# Fitting a helical minibinder to SmrB

The starting design is a 70-residue minibinder with three helices, and prediction finds no convincing place for it on its target, the ribosome rescue factor SmrB from Shewanella baltica.

Target sequence: MNKDDDKEGLAMFSALIDGIKPITQNKRHFRTPLKTKQEIELKEQQLHANSYFSDTYQPLLPVQGPMRWLEEGVDSLELKRLRRGDYQPDLLLDLHGYRQSEAKLELAALIQACVKQQSLCCCIMHGYGSGILKQQVPMWLVQHPMVKAFHQAPKEWGGDAALLVLIDIGEQPHRR

Starting binder: MRDYAARLAEATVGPRREGTRRGRRKFMQVVRLFYAYFRDQGLSPEELRELQYEFSEALIDRLEAERAAQ

Co-folded model of the target and the binder:
Amino acid sequence: MNKDDDKEGLAMFSALIDGIKPITQNKRHFRTPLKTKQEIELKEQQLHANSYFSDTYQPLLPVQGPMRWLEEGVDSLELKRLRRGDYQPDLLLDLHGYRQSEAKLELAALIQACVKQQSLCCCIMHGYGSGILKQQVPMWLVQHPMVKAFHQAPKEWGGDAALLVLIDIGEQPHRR
Amino acid sequence: MRDYAARLAEATVGPRREGTRRGRRKFMQVVRLFYAYFRDQGLSPEELRELQYEFSEALIDRLEAERAAQ
């Protein structure tokens, strides 16, 4: 817990929003022609997410201490690297306020985006509150073939409200 | 929406690139506050999702551009 870092972040945020007009109404919300396209895309995303994520799968995950998991065959040092923050996430997803069905879709899309962009690590902020997503997100992640490991994020990446996830982007061609 | 994501990426790329624990903490704090601000402004989950993806794309673009300039 570092109070000076908290003050710096708040100052940066305050300066950032001082130059931004509040979003109270979005003119793009009124465009109805995109409605059908969005419905089709949502159905496709739901089918994709459901092909990977079963809601009833119950893996053996830690009940005490930081959340962590490693796919069989992956170097156990990877969990240490995740814990220490050696991997810096390129893509971030904040699931706060999402319903479970929405969160499942976004999680599948995030992993796909990581593979497409060759981002080795992403950060999933599942938040606090009731803890439903905190419990469910790890259970979904272990089921995805492209997820190699994940660990509760270090404090600088969100701590116990977030996970750092290591993505299999292809070991041979991922030098960059 | 894209403008907000680009402004967040510009404000946070420095802390993200620093590679220090302080920079990473600052980055995450600003990002969390930014998303919470727009959530409290009443953006729907769908709008917040779009903002988050636009931010991630803008941040990646800026990090790649800086790497290529070296």

All structures and binding outcomes here come from computation, not experiment. Each candidate makes substitutions in the best binder so far, called the parent, and is judged against it.

## K26Y and L43A

Our model suggests that K26Y with L43A leaves recognition of the target as poor as before. Helix 2 trades a lysine for an aromatic ring and a loop leucine shrinks, but the binder still has no reliable placement. The parent stays.

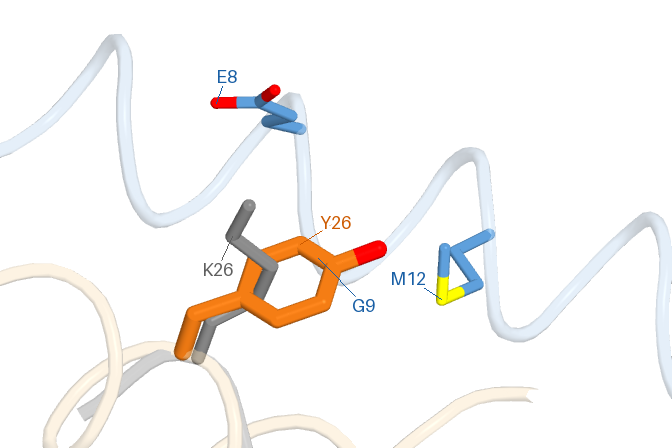
K26Y near target E8, G9 and M12, with the old side chain in gray, the new one in orange and target residues in blue. Only one of the repeated predictions is pictured each time, with dashes for its possible hydrogen bonds; the text follows the consensus of the predictions, so the two can differ.

## R7N and R32Y

In terms of predicted binding, R7N with R32Y is on par with the parent. Helices 1 and 2 each lose a positive charge, no dependable interface emerges, and neither substitution is kept.

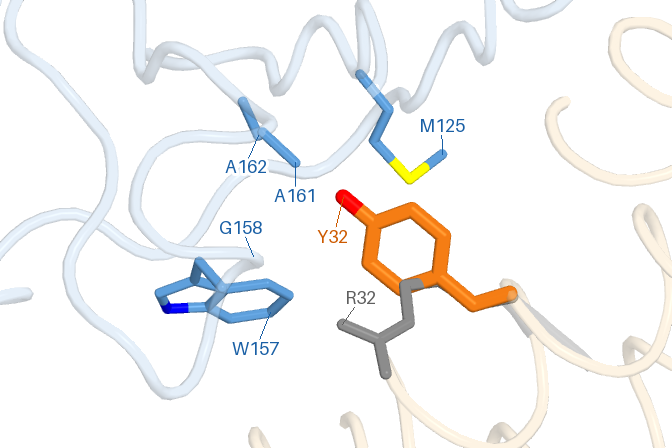
R32Y with target M125, W157 and G158.

## M28W and F38V

Here M28W with F38V keeps predicted binding at the same poor level. Enlarging one hydrophobic side chain on helix 2 while shrinking another does not settle the binder, so the pair is dropped.

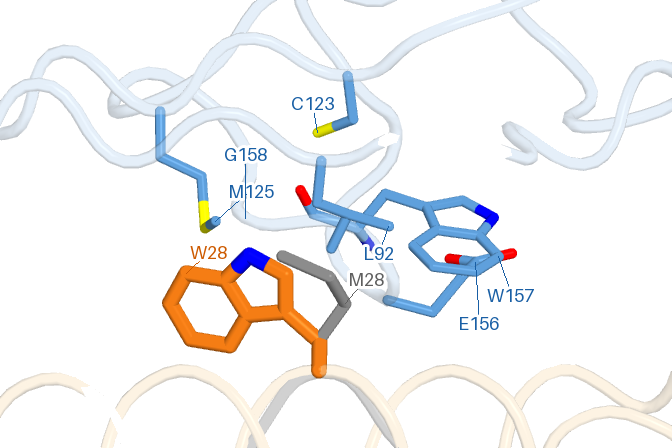
M28W with target L92, M125 and W157.

## R22H and Q41K

The computed binding outlook for R22H with Q41K is likely neutral. A positive charge effectively moves along helix 2, yet placement remains uncertain, and the starting design is still the parent.

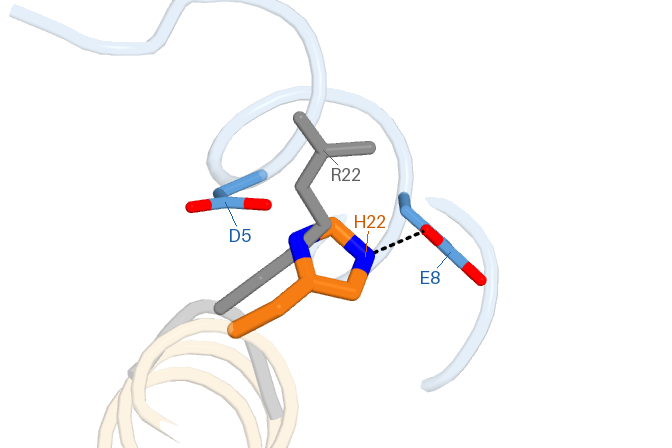
R22H with target D5 and E8.

## R16Y and K26Y

Due to R16Y and K26Y, the modelled interaction is reinforced, and the binder adopts a definite position where it had none. On helix 1, Y16 rests against the target's Q88–D90 loop and forms hydrogen bonds with Q88 and P89. On helix 2, Y26 lies over target E8, G9 and M12, where the glycine plausibly leaves room for a flat ring.

K26Y did not help alongside L43A, which hints that Y16 matters, alone or together with Y26. Both tyrosines are carried forward.

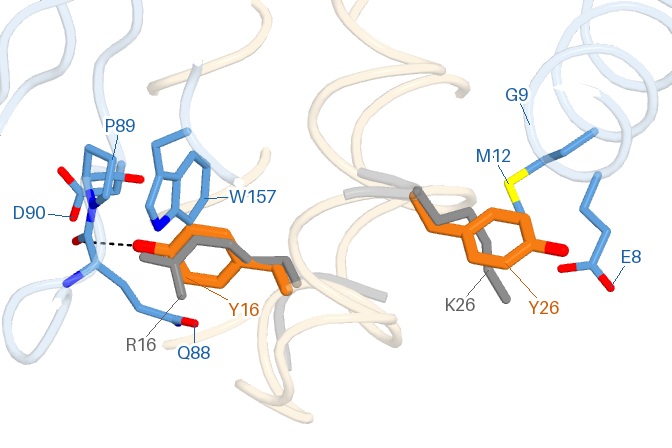
R16Y and K26Y with target E8, G9, M12, Q88, P89 and D90.

## R32M and Y53R

Our model suggests that R32M with Y53R has little effect on recognition. On helix 2, methionine keeps the arginine's contact with target M125 and adds D94. On helix 3, Y53 had leaned on target L91, whereas R53 only grazes A109 and A113. A gain and a loss may cancel, and the parent is retained.

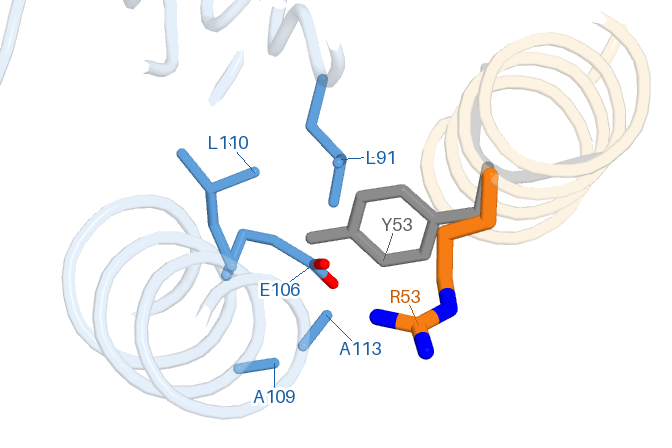
Y53R with target L91, A109 and A113.

## Y26L and S56A

In predicted binding, Y26L with S56A probably makes the binder inferior to the parent. Y26 had covered the target helix around G9, while S56, on helix 3, touched target L91 and hydrogen-bonded to the backbone of D90. With both ring and serine hydroxyl gone, the binder loses its defined placement. Either loss could be responsible, and neither substitution is kept.

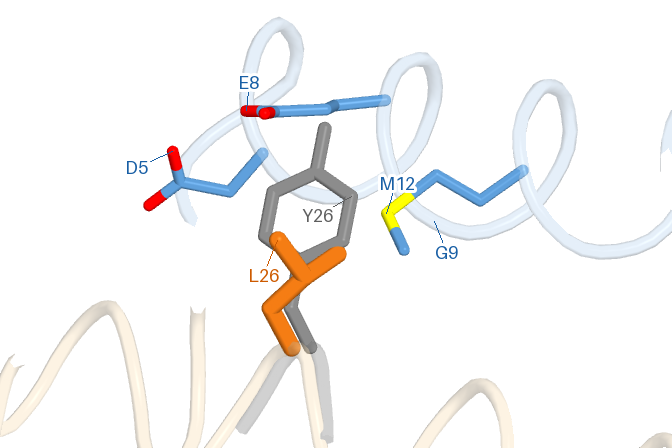
Y26L with target E8, G9 and M12.

## Q29L and Y35F

Here Q29L with Y35F, both on helix 2, raises predicted binding slightly. Q29 touched only target D6, while leucine also reaches G9, a backbone-rich surface that a nonpolar side chain may cover well. Y35 barely met target L92 and D94, and F35 has no lasting contact. The contacts point toward the leucine without proving its role. This candidate becomes the parent.

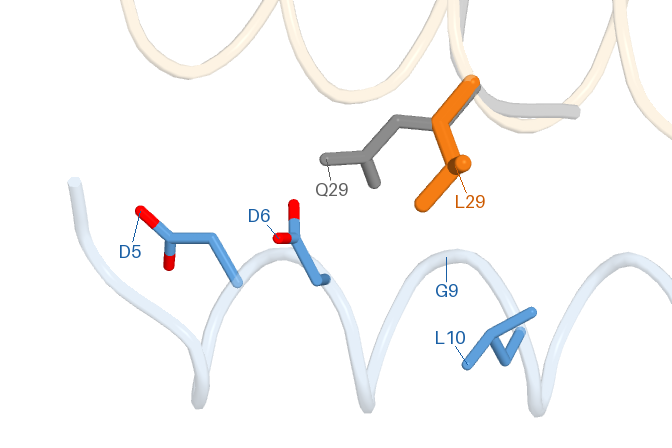
Q29L with target D6, G9 and L10.

## A11V and Y26N

For A11V with Y26N, the predicted binding outlook is likely neutral. Valine on helix 1 meets target M12 and L16, just as alanine did. N26 stays against target E8 and M12 and forms hydrogen bonds to E8 and the backbone of G9, which may compensate for the missing ring. The parent stands.

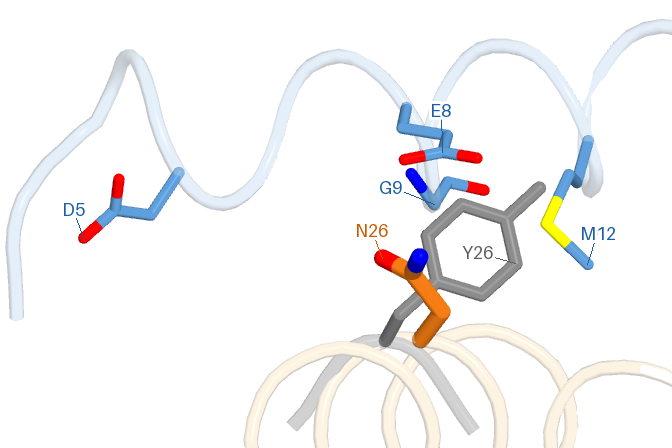
Y26N with target E8, G9 and M12.

## R32M and E64R

Due to R32M and E64R, the modelled interaction is undermined. In the parent, R32 lies against target M125 and E64, on helix 3, has no persistent partner, whereas the candidate cannot be placed with confidence at all. These contacts do not explain the decline, especially as R32M was tolerated alongside Y53R. The pair is discarded.

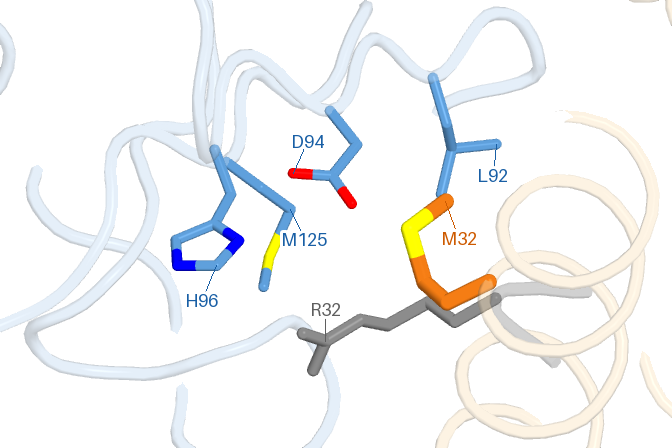
R32M with target L92, D94 and M125.

## Y26K and S56A

Our model suggests that Y26K with S56A hinders recognition. Lysine forms a salt bridge with target E8 but gives up the tyrosine's contacts with G9 and M12. Alanine still touches target L91 but cannot make the serine's hydrogen bonds to Q117 and the D90 backbone. The new charge pair apparently does not repay these losses, and the parent stays.

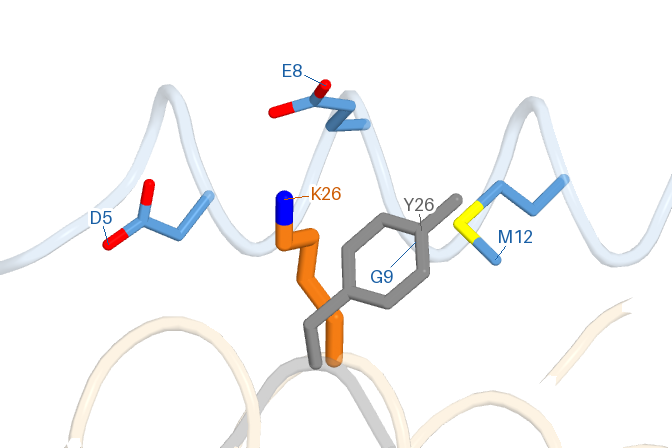
Y26K with target E8, G9 and M12.

## L29T and E64R

In terms of computed binding, L29T with E64R leaves the binder roughly level with the parent. Threonine preserves the leucine's contacts with target D6 and G9 and adds a hydrogen bond to N2. R64 replaces an unengaged glutamate and brings positive charge close to target R175. The effects may offset each other, and neither substitution is adopted.

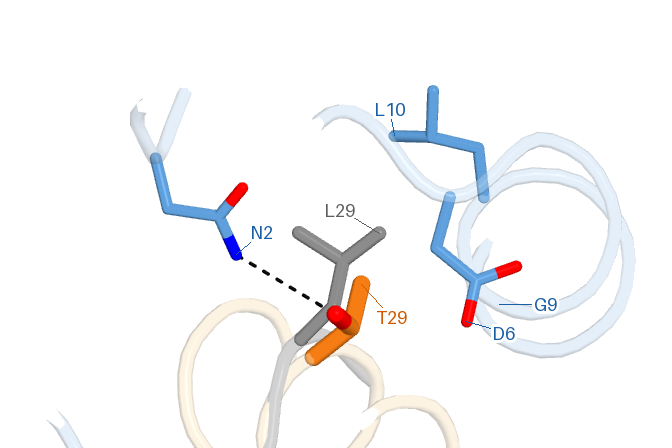
L29T with target N2, D6 and G9.

## M28F and R32M

Here M28F with R32M raises predicted binding greatly. On helix 2, M28 had touched target L92, M125 and W157, and phenylalanine now lies against L92, W157 and G158. A turn away, position 32 moves from target M125 to L92 and D94. Binder F27 also gains target L92, and binder R21 meets target E156.

A hydrophobic cluster thus gathers around target L92 and W157, where a rigid ring and a flexible methionine plausibly fit well together. R32M brought no gain in its earlier pairings, but M28F is untested alone, so the credit belongs to the pair. Both are carried forward.

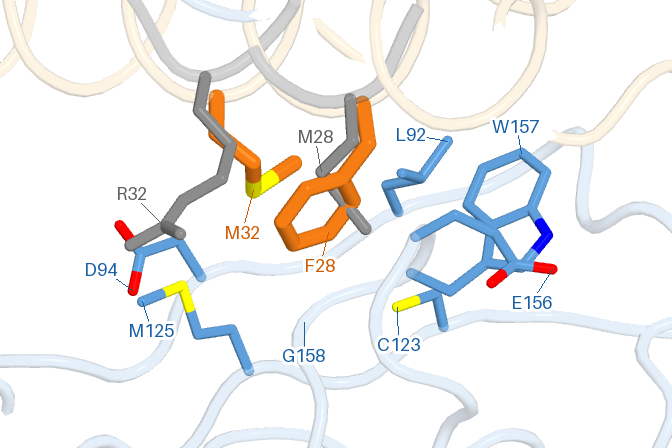
M28F and R32M with target L92, D94, M125, W157 and G158.

## Y26K and S56A on the F28/M32 parent

The computed binding outlook for Y26K with S56A is strongly negative on this parent. Y26 had covered target E8, G9 and M12, and S56 had hydrogen-bonded to target D90 and Q117. Without them no trustworthy arrangement remains, suggesting that the hydrophobic cluster cannot hold the binder unaided. The parent is retained.

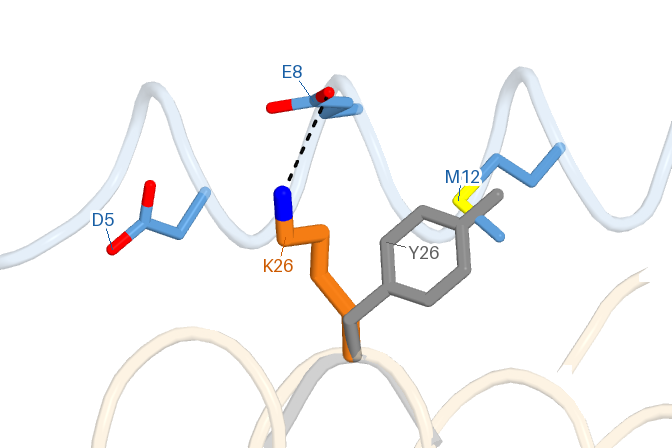
Y26K with target D5, E8 and M12, the old binder overlaid on the new pose.

## E18S and F38R

Due to E18S and F38R, the predicted interaction is reinforced. Position 18, on helix 1, has no steady partner as either residue. On helix 2, F38 only brushed target I23, and R38 is similarly peripheral to I20 and K21, while binder R7 loses target I20. The contacts do not account for the gain. This candidate is kept and is the best overall.

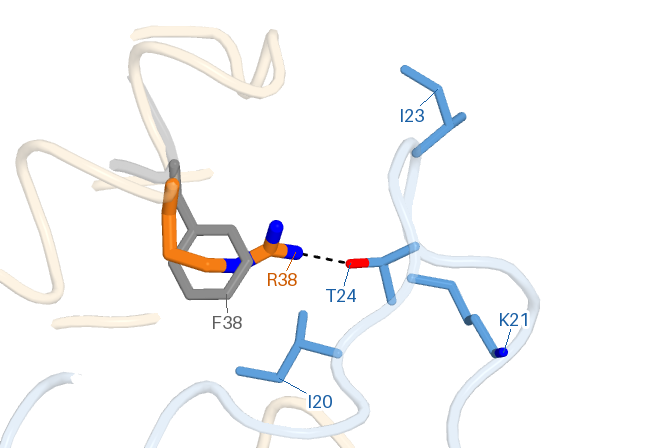
F38R with target I20, K21 and I23.

## The resulting design

Final binder: MRDYAARLAEATVGPYRSGTRRGRRYFFLVVMLFFAYRRDQGLSPEELRELQYEFSEALIDRLEAERAAQ

It carries R16Y, E18S, K26Y, M28F, Q29L, R32M, Y35F and F38R. Its predicted binding is far better than that of the starting design, and its interface is modelled with moderate confidence.

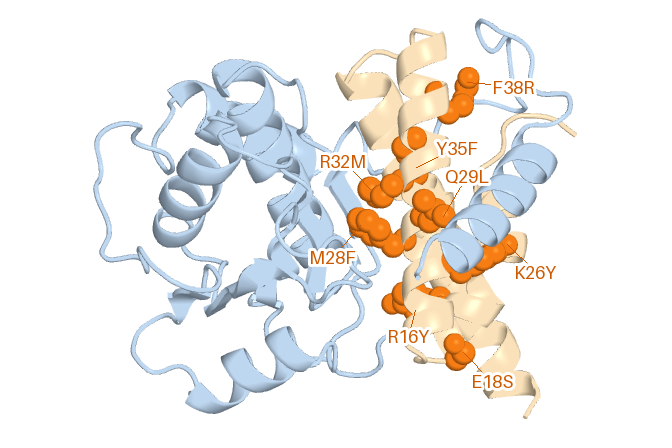
The final complex, with the target in pale blue, the binder in pale orange and side chains that differ from the start as orange spheres.

## What SmrB wants from a binder

The predictions favor a largely hydrophobic helix 2 that engages two target surfaces. Binder F27, F28 and M32 gather on target L92, with both rings also meeting W157. Binder Y26, L29 and V30 cover target G9, and binder L33, F34 and Y37 continue along that helix to target F13. Asparagine at 26 and threonine at 29 appear tolerated, perhaps because they preserve contact while adding hydrogen bonds.

Around this core, the favored design has tyrosine at 16 against target Q88 and P89, and a small hydrogen-bonding serine at 56 beside target D90 and Q117. Binder arginines 22, 24, 25 and 49 pair with target acids, though their individual contributions are untested.

The predictions argue against replacing Y26 with lysine, and probably leucine, while also removing the hydroxyl at 56. Arginine at 64, which can approach target R175, brings no predicted benefit in either pairing tried.